The surface covered by the binder lies on a tRNA-specific adenosine deaminase from Pseudomonadota. It consists mainly of the target's C-terminal helix, which is rich in arginine and lysine, and the loops beside it.

Target sequence: MEENSYMRRALELASQGEKEGEVPVGAVVVLNGEIIGEGYNCPISTSDPTAHAEIVAMRDASTKLANYRLTDADLYVTLEPCPMCAGAIVHARIRRVVYGASDPKGGAAGSVFDLLPSDDRFNHKVEVTGGVLADECGHQLSQFFRRRRMEKKT

Starting minibinder, 66 residues: QKRMNNEDAEDLDDLTMYFLLLKHQGKLTKKTMAEIEEDIEDFRKDFGDDPDLQKLYRDFMAVKNQ

Co-folded model of the target and the binder:
């Protein structure tokens, strides 16, 4: 149940990004039962190709802790991390990534690439749990893509 | 055949992502398959030689023919 509430917060964050015209992906960083970082996908509005929800949330948490290592923290994200975010997650020493929907186009936790839970060549192992609120997370994305396509069809 | 501009490429990416997400979610229905097929055929009128479109079409037809 706590996993569901963290993922629901990530879904709310994703909706904020969607209102700004961004693909709706949201993330939270959780340490000791508290959300210490929040983010949503915003590469267009920030002109930053690295501004994925995971990166933004980890930056927020790192600023609050005054530390780039987020040891023992769990990261909740509505969409399976891409390879860029997988590397950042390892570098930040995240304990566990919990994701919602699988990303069949670029997911790095098994859908397209196998960088997480851990490639033996990484210097840090990351636990992975997928499928938390997967239907809701996936529906949010598929509705966004359908709507954007319908808006273009006239 | 026309060359695909950035807007057309984004539209194709959106269609591809929509199809793949629905497929993985188990939410492809007769209605959504028909919507996706119509959009694929619209793309094929102008961009039939595009490799990404050819891959989408192949993947779509594999599902349709199951």
């Amino acid at each position: 149940m706590e996993e569901n509430s963290y993922m629901r917060r990530a879904l709310e964050l994703a909706s904020q990004g969607e209102k700004e015209g961004e693909v709706p992906v949201g993330a939270v960083v959780v340490l000791n039962g508290e959300i210490i970082g929040e983010g949503y996908n915003c590469p267009i509005s920030t002109s930053d190709p690295t501004a994925h929800a995971e990166i933004v949330a980890m930056r927020d948490a790192s600023t609050k802790l005054a530390n780039y290592r987020l040891t023992d923290a769990d990261l909740y994200v509505t969409l399976e991390p891409c390879p860029m975010c997988a590397g950042a997650i390892v570098h930040a020493r995240i304990r566990r990534v919990v994701y919602g929907a699988s990303d069949p186009k670029g997911g790095a936790a098994g859908s397209v690439f196998d960088l997480l839970p851990s490639d033996d060549r990484f210097n840090h192992k990351v636990e992975v749990t997928g499928g938390v609120l997967a239907d809701e997370c996936g529906h949010q994305l598929s509705q966004f893509f359908r709507r954007r396509r319908m808006e273009k069809k006239t | 055949q026309k060359r695909m501009n950035n807007e057309d490429a984004e539209d194709l990416d959106d269609l591809t992502m929509y199809f793949l997400l629905l497929k993985h979610q188990g939410k492809l229905t007769k209605k959504t398959m028909a919507e996706i097929e119509e959009d694929i055929e619209d793309f094929r009128k102008d961009f039939g030689d595009d490799p990404d479109l050819q891959k989408l079409y192949r993947d779509f037809m594999a599902v349709k023919n199951q």

All structures and binding outcomes described here are predictions, with no experimental measurements behind them. Each mutant was made from the best design so far, called the reference, and compared with it. Edited residues always belong to the binder.

## Mutant 1

D14S, M17V and L20M changed the first helix. The starting design could not be placed reliably on the target, so the old residues had no assignable contacts. The set was predicted to be deleterious and was dropped. The mutant's placement was also uncertain, leaving no structural explanation.

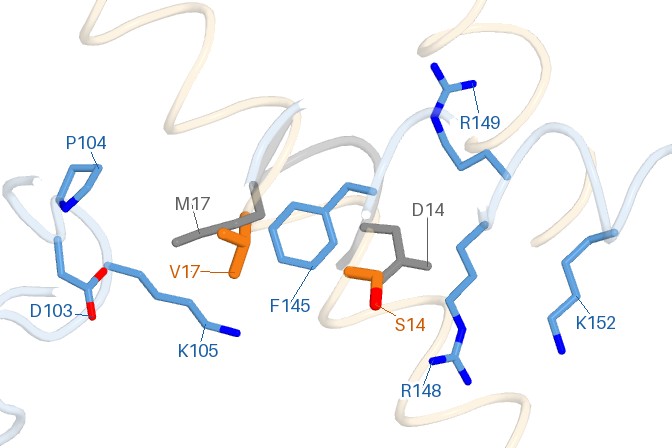
D14S and M17V, with old side chains in gray, new ones in orange, and target residues including P104, K105, F145 and R148 in blue. Throughout, dashed lines are the polar contacts of just the one model drawn; the text follows the consensus of the predictions, so the two can differ.

## Mutant 2

L20I and H24I in the first helix were combined with E35Q in the second, again without known contacts for the old residues. This mutant was predicted to bind more weakly, so the starting design remained the reference. No dependable binding geometry emerged to show why.

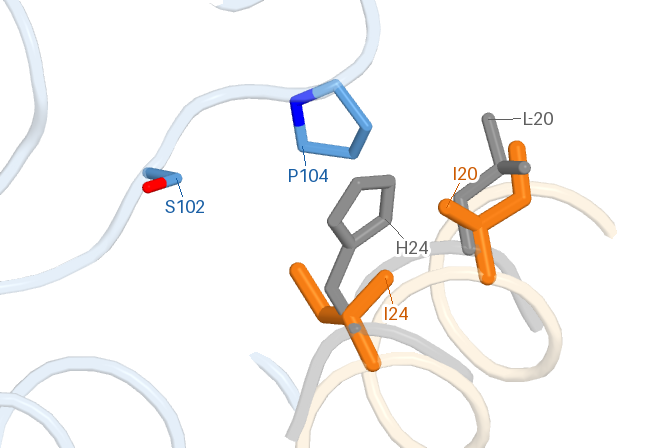
H24I and L20I with target S102 and P104.

## Mutant 3

D14E, T32D and D49Y altered the first helix, the second helix and a loop of the still unplaced binder. Together they were predicted to stabilize the complex, and the mutant became the reference.

The binder now had a defined position. Its E14 lay against target F145 and formed a salt bridge with R148, while its D32 paired with target R146. Binder Y49 made no lasting contact. A longer acid at 14 and a new one at 32 plausibly anchored the binder to the basic helix, though neither was tested alone.

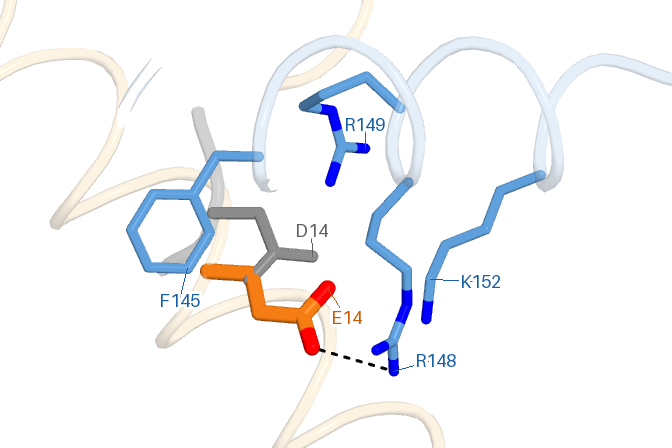
D14E with target F145, R148, R149 and K152.

## Mutant 4

The edits were L15I, L22V and E35F. Binder L15 had rested on target R149, while L22 and E35 only grazed target S142 and K153, respectively. The combination was predicted to be neutral and was not kept.

I15 and V22 preserved the old contacts, and F35 lay against target R149, M150 and K153. Binder E14 gained a salt bridge to target R149, but binder D39 lost its bridge to K153. Gains and losses may have cancelled.

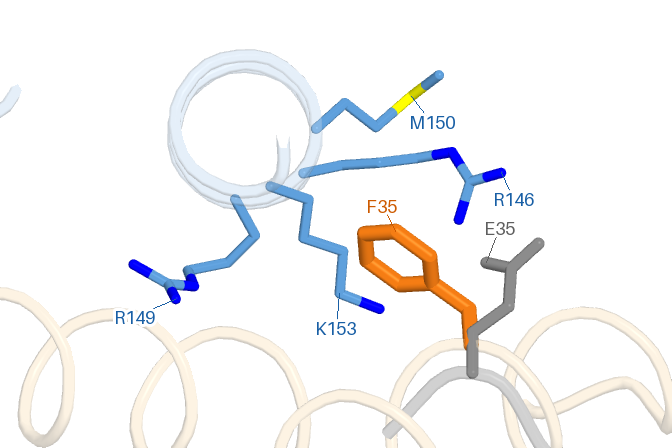
E35F with target R146, R149, M150 and K153.

## Mutant 5

L21V, E38R and D39A came next. Binder L21 had contacted target P104, L141 and F145, E38 had brushed target K153, and D39 had bridged to target R149 and K153. Predicted binding was essentially unchanged, and the reference stayed.

V21 still reached target P104 and F145, but A39 gave up the salt bridges and R38 brought a like charge near target K153. New hydrogen bonds, from binder Q25 and K27 to target S142 and R146, may have compensated.

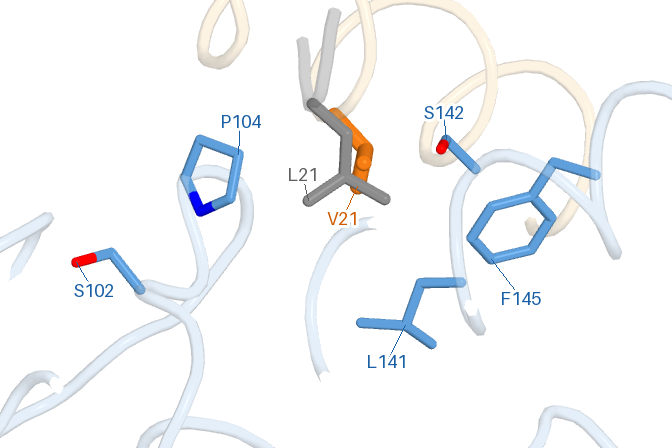
L21V with target P104, L141, S142 and F145.

## Mutant 6

Q25I, E35Q and D39N replaced, in turn, a hydrogen-bond partner of the target's G138 backbone, a marginal contact with its K153, and the acid pairing with its R149 and K153. The edits were predicted to destabilize the complex and were discarded. The binder no longer had a reliable position. Removing two acids facing a basic surface may have contributed, but no contacts could confirm this.

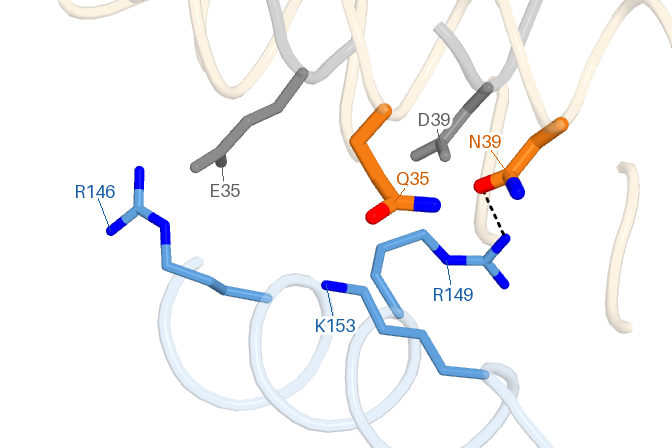
E35Q and D39N with target R146, R149 and K153.

## Mutant 7

H24Q was a single edit to a histidine that lay against target S102 and P104. The mutant was predicted to bind more tightly and became the reference.

Q24 stayed against target P104 and formed a hydrogen bond to the S102 backbone, while binder Q25 gained one to target S142. The flexible glutamine probably presented its polar group to the loop backbone better than the histidine ring had.

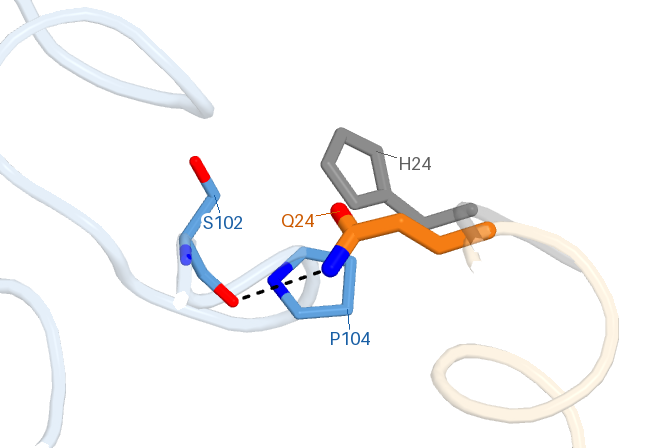
H24Q with target S102 and P104.

## Mutant 8

This mutant carried M4A, Q25M and D39E. Binder M4 had no persistent target contact, Q25 hydrogen-bonded to target G138 and S142, and D39 paired with target R149 and K153. The set was predicted to be beneficial, and all three edits were carried forward.

M25 traded the hydrogen bonds for packing against target G138, E39 kept the bridge to target R149, and A4 stayed out of contact. Glycine leaves room on a helix surface that methionine could fill, and glutamate offers extra reach. Either could account for the gain.

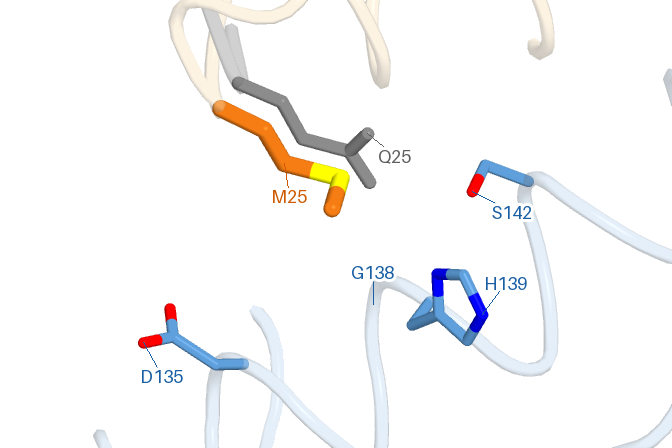
Q25M with target D135, G138, H139 and S142.

## Mutant 9

D11Y alone replaced an aspartate that formed salt bridges with target R149 and K152. Weaker binding was predicted, and the edit was dropped. The tyrosine lay against both basic side chains but could not pair with their charges. Although binder E39 gained a bridge to target K153, the result suggested that charge mattered more than bulk at position 11.

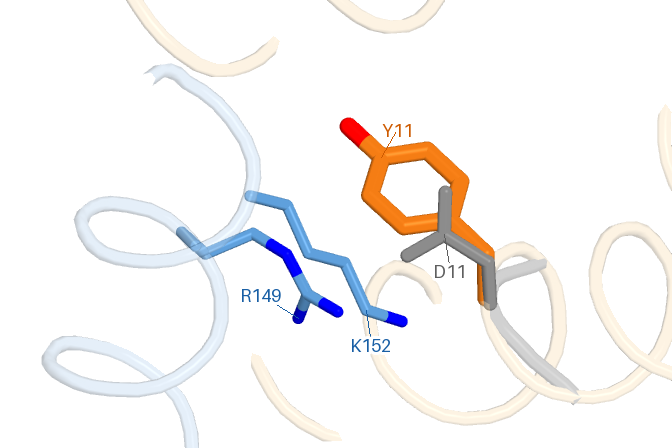
D11Y with target R149 and K152.

## Mutant 10

M17W, L22D and E39D were made together. Binder M17 had sat among target L79, P104, K105 and F145, L22 had skimmed target S142 and R146, and E39 had paired with target R149. The set was predicted to destabilize the complex strongly and was rejected.

D22 gained polar bonds to target S142 and R146, and D39 bridged to target R149 and K153. However, W17 lost target L79 and P104, and binder Y18 came off target F145. Tryptophan may have been too bulky for this hydrophobic patch, at a cost the new polar contacts could not repay.

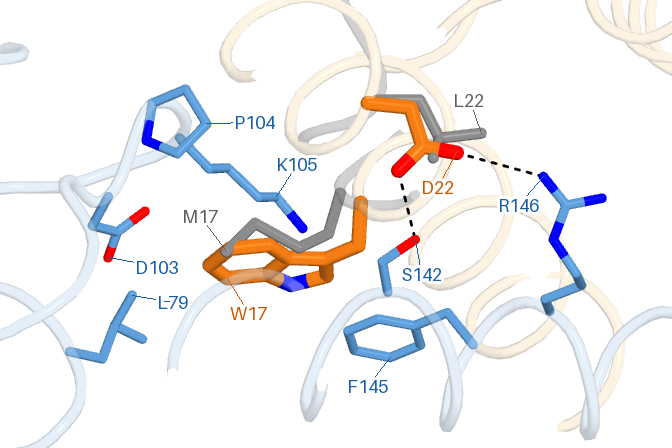
M17W and L22D with target L79, P104, K105, S142, F145 and R146.

## Mutant 11

The edits were D13N, L15V and Q24M. Binder D13 had paired with target K105, L15 had leaned on target R149, and Q24 had bonded to the target's S102 backbone. This mutant was predicted to bind much more weakly, leaving the reference unchanged.

N13 made a hydrogen bond in place of the salt bridge, V15 fell out of steady contact, and M24 kept its packing without the backbone bond. Each edit gave something up, so the penalty may have been shared.

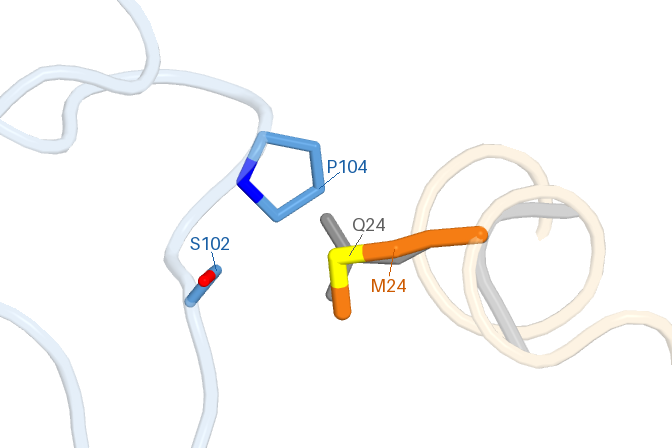
Q24M with target S102 and P104.

## Mutant 12

L15F changed only the leucine resting on target R149. It was predicted to be strongly deleterious and was not retained.

F15 still touched target R149, but binder D11 lost its bridge to that arginine, and binder D13 and T16 lost their packing against target K105. Since isoleucine had been tolerated in mutant 4, the larger ring probably disturbed the seating of the first helix.

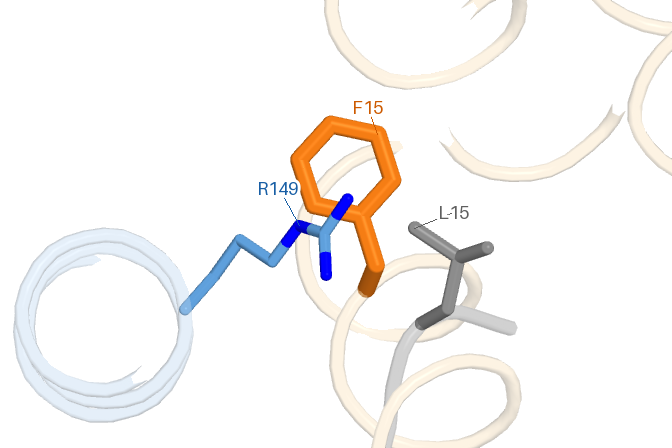
L15F with target R149.

## Mutant 13

Y18I, L20V and E35N were combined. Binder Y18 had lain across target F145, R146 and R149, with a hydrogen bond to R146. Binder L20 had covered target P104 and K105, and E35 had paired with target K153. Far weaker binding was predicted, and the set was dropped.

The mutant could not be positioned with confidence. Loss of the tyrosine's broad contact was a plausible cause, as was placing two β-branched residues in a helix, but the edits were not separated.

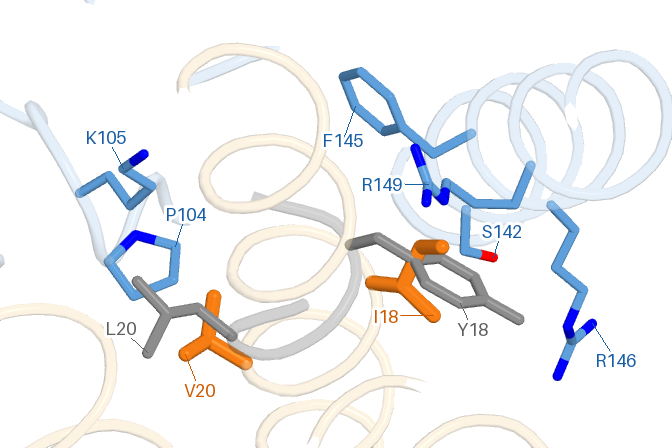
Y18I and L20V with target P104, K105, F145, R146 and R149.

## Mutant 14

E10R in the first helix joined P51L and D52N in the third. None of the old residues touched the target consistently. The edits were predicted to stabilize the complex, and this mutant became the reference.

R10 formed a hydrogen bond to the backbone of target G21, despite approaching the like charge of target R148. Its long reach may explain the gain. L51 and N52 remained out of contact, although an effect through the binder's own fold could not be excluded.

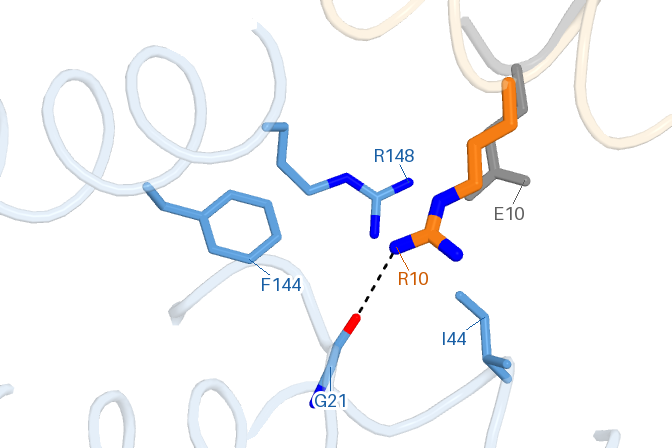
E10R with target G21, I44, F144 and R148.

## Mutant 15

R10Q, K31Q and E39D followed. Binder R10 had bonded to target G21, K31 had no regular partner, and E39 in this reference bridged to target R149 and K152. The combination was predicted to be highly deleterious and was discarded.

Q10 lost the backbone bond, Q31 only brushed target R146, and D39 exchanged target K152 for K153. Binder D11 and E35 also lost their respective bridges to target R149 and K153. These polar losses probably added up.

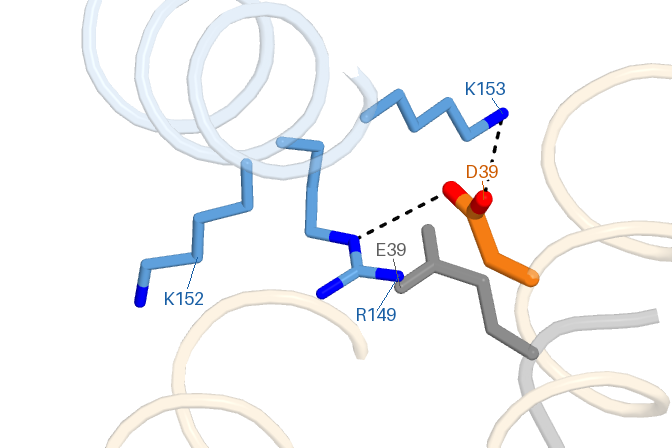
E39D with target R149, K152 and K153.

## Mutant 16

E38A, E39D and F43L all lay in the second helix. Binder E38 had no stable contact, E39 paired with target R149 and K152, and F43 lightly touched target K152. The mutant was predicted to bind more weakly and was set aside.

Neither A38 nor L43 engaged the target. D39 again switched from target K152 to K153, which lost its bridge to binder E35. The shorter acid may have competed with E35 for that lysine.

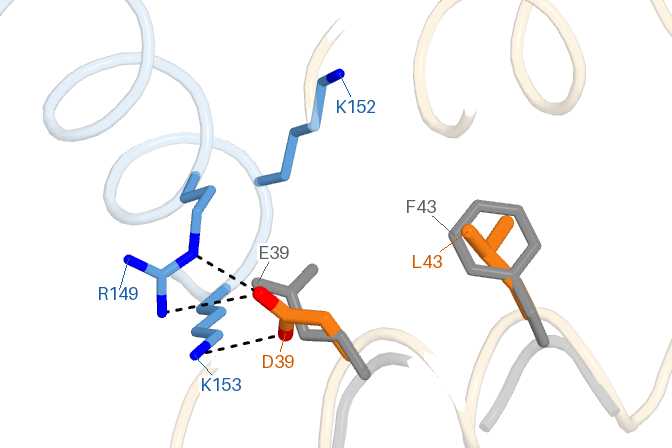
E39D and F43L with target R149, K152 and K153.

## Mutant 17

R10T, E14D and E39D shortened three side chains. On the target, the old arginine had reached G21, the glutamate at 14 had met F145, R148 and R149, and that at 39 had paired with R149 and K152. The complex was predicted to be destabilized, so the reference stood.

T10 lost the backbone bond, D14 kept target F145 and R148 but not R149, and D39 shifted to target K153 while holding R149. Binder Y18 also left target F145. Reduced reach was a likely common cause.

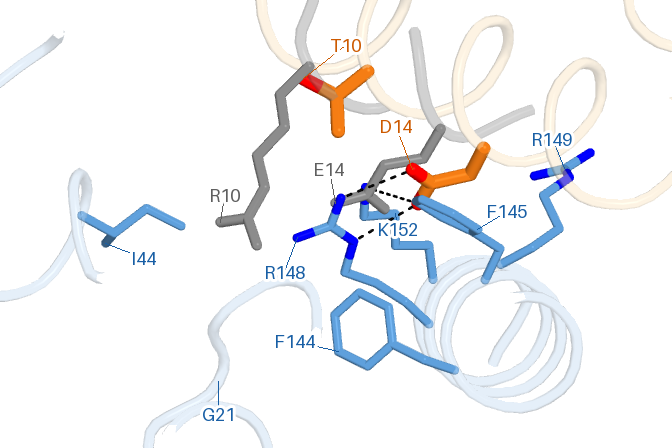
E14D and R10T with target G21, F145, R148, R149 and K152.

## Mutant 18

The edits were D11N, Q24M and E39D. Both old acids had bridged to target R149 and K152, and binder Q24 had bonded to the target's S102 backbone. The set was predicted to be deleterious and was not adopted.

N11 hydrogen-bonded to target K152 but made no salt bridges, M24 lacked the backbone bond, and D39 took target K153 as binder E35 lost it. Each change echoed an earlier unfavorable mutant, and any could have contributed.

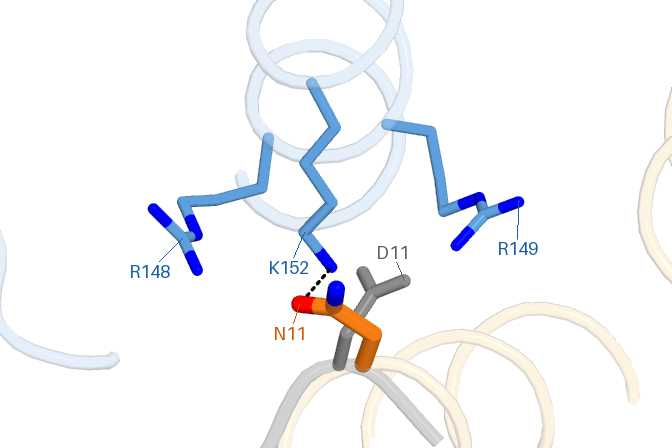
D11N with target R148, R149 and K152.

## The best design

Mutant 14 was the best overall and was predicted to bind far more tightly than the start. It carried M4A, E10R, D14E, H24Q, Q25M, T32D, D39E, D49Y, P51L and D52N, and its interface was modelled with confidence.

Final sequence: QKRANNEDARDLDELTMYFLLLKQMGKLTKKDMAEIEEEIEDFRKDFGYDLNLQKLYRDFMAVKNQ

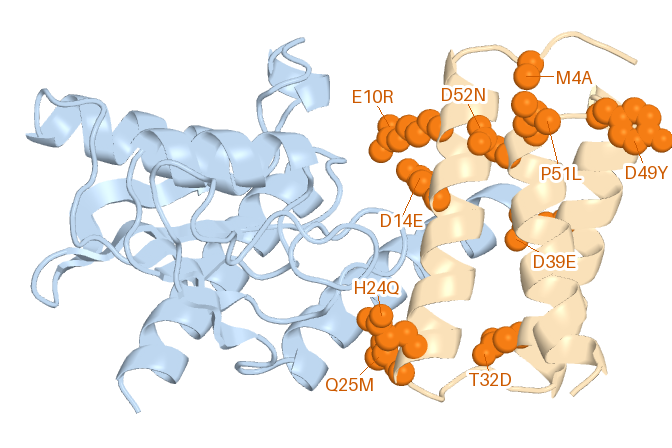
The final complex, with the target in pale blue, the binder in pale orange, and side chains that differ from the start as orange spheres.

## What this target wants

The predictions favored a helix with a hydrophobic middle, flanked by acids. Binder M17, Y18, L20 and L21 together covered target L79, P104, K105, L141 and F145, and binder M25 extended the packing to target G138. At position 15, beside target R149, a medium-sized aliphatic residue was preferred.

Among the acids, binder D11, E14 and E39 engaged the target's R148, R149 and K152 cluster, while binder D13, D32 and E35 paired with target K105, R146 and K153, respectively. Glutamate appeared preferable to aspartate at 14 and 39, although other edits always accompanied those comparisons. At the edges, the predictions favored hydrogen bonds to target loop backbones, from Q24 and, less certainly, R10.

The clearest changes to avoid, each tested alone, were phenylalanine at 15 and tyrosine in place of the acid at 11. Combined edits also cast doubt on tryptophan at 17, methionine at 24 and loss of the tyrosine at 18. Added contacts often failed to improve predicted binding when existing salt bridges or central packing were lost along the way.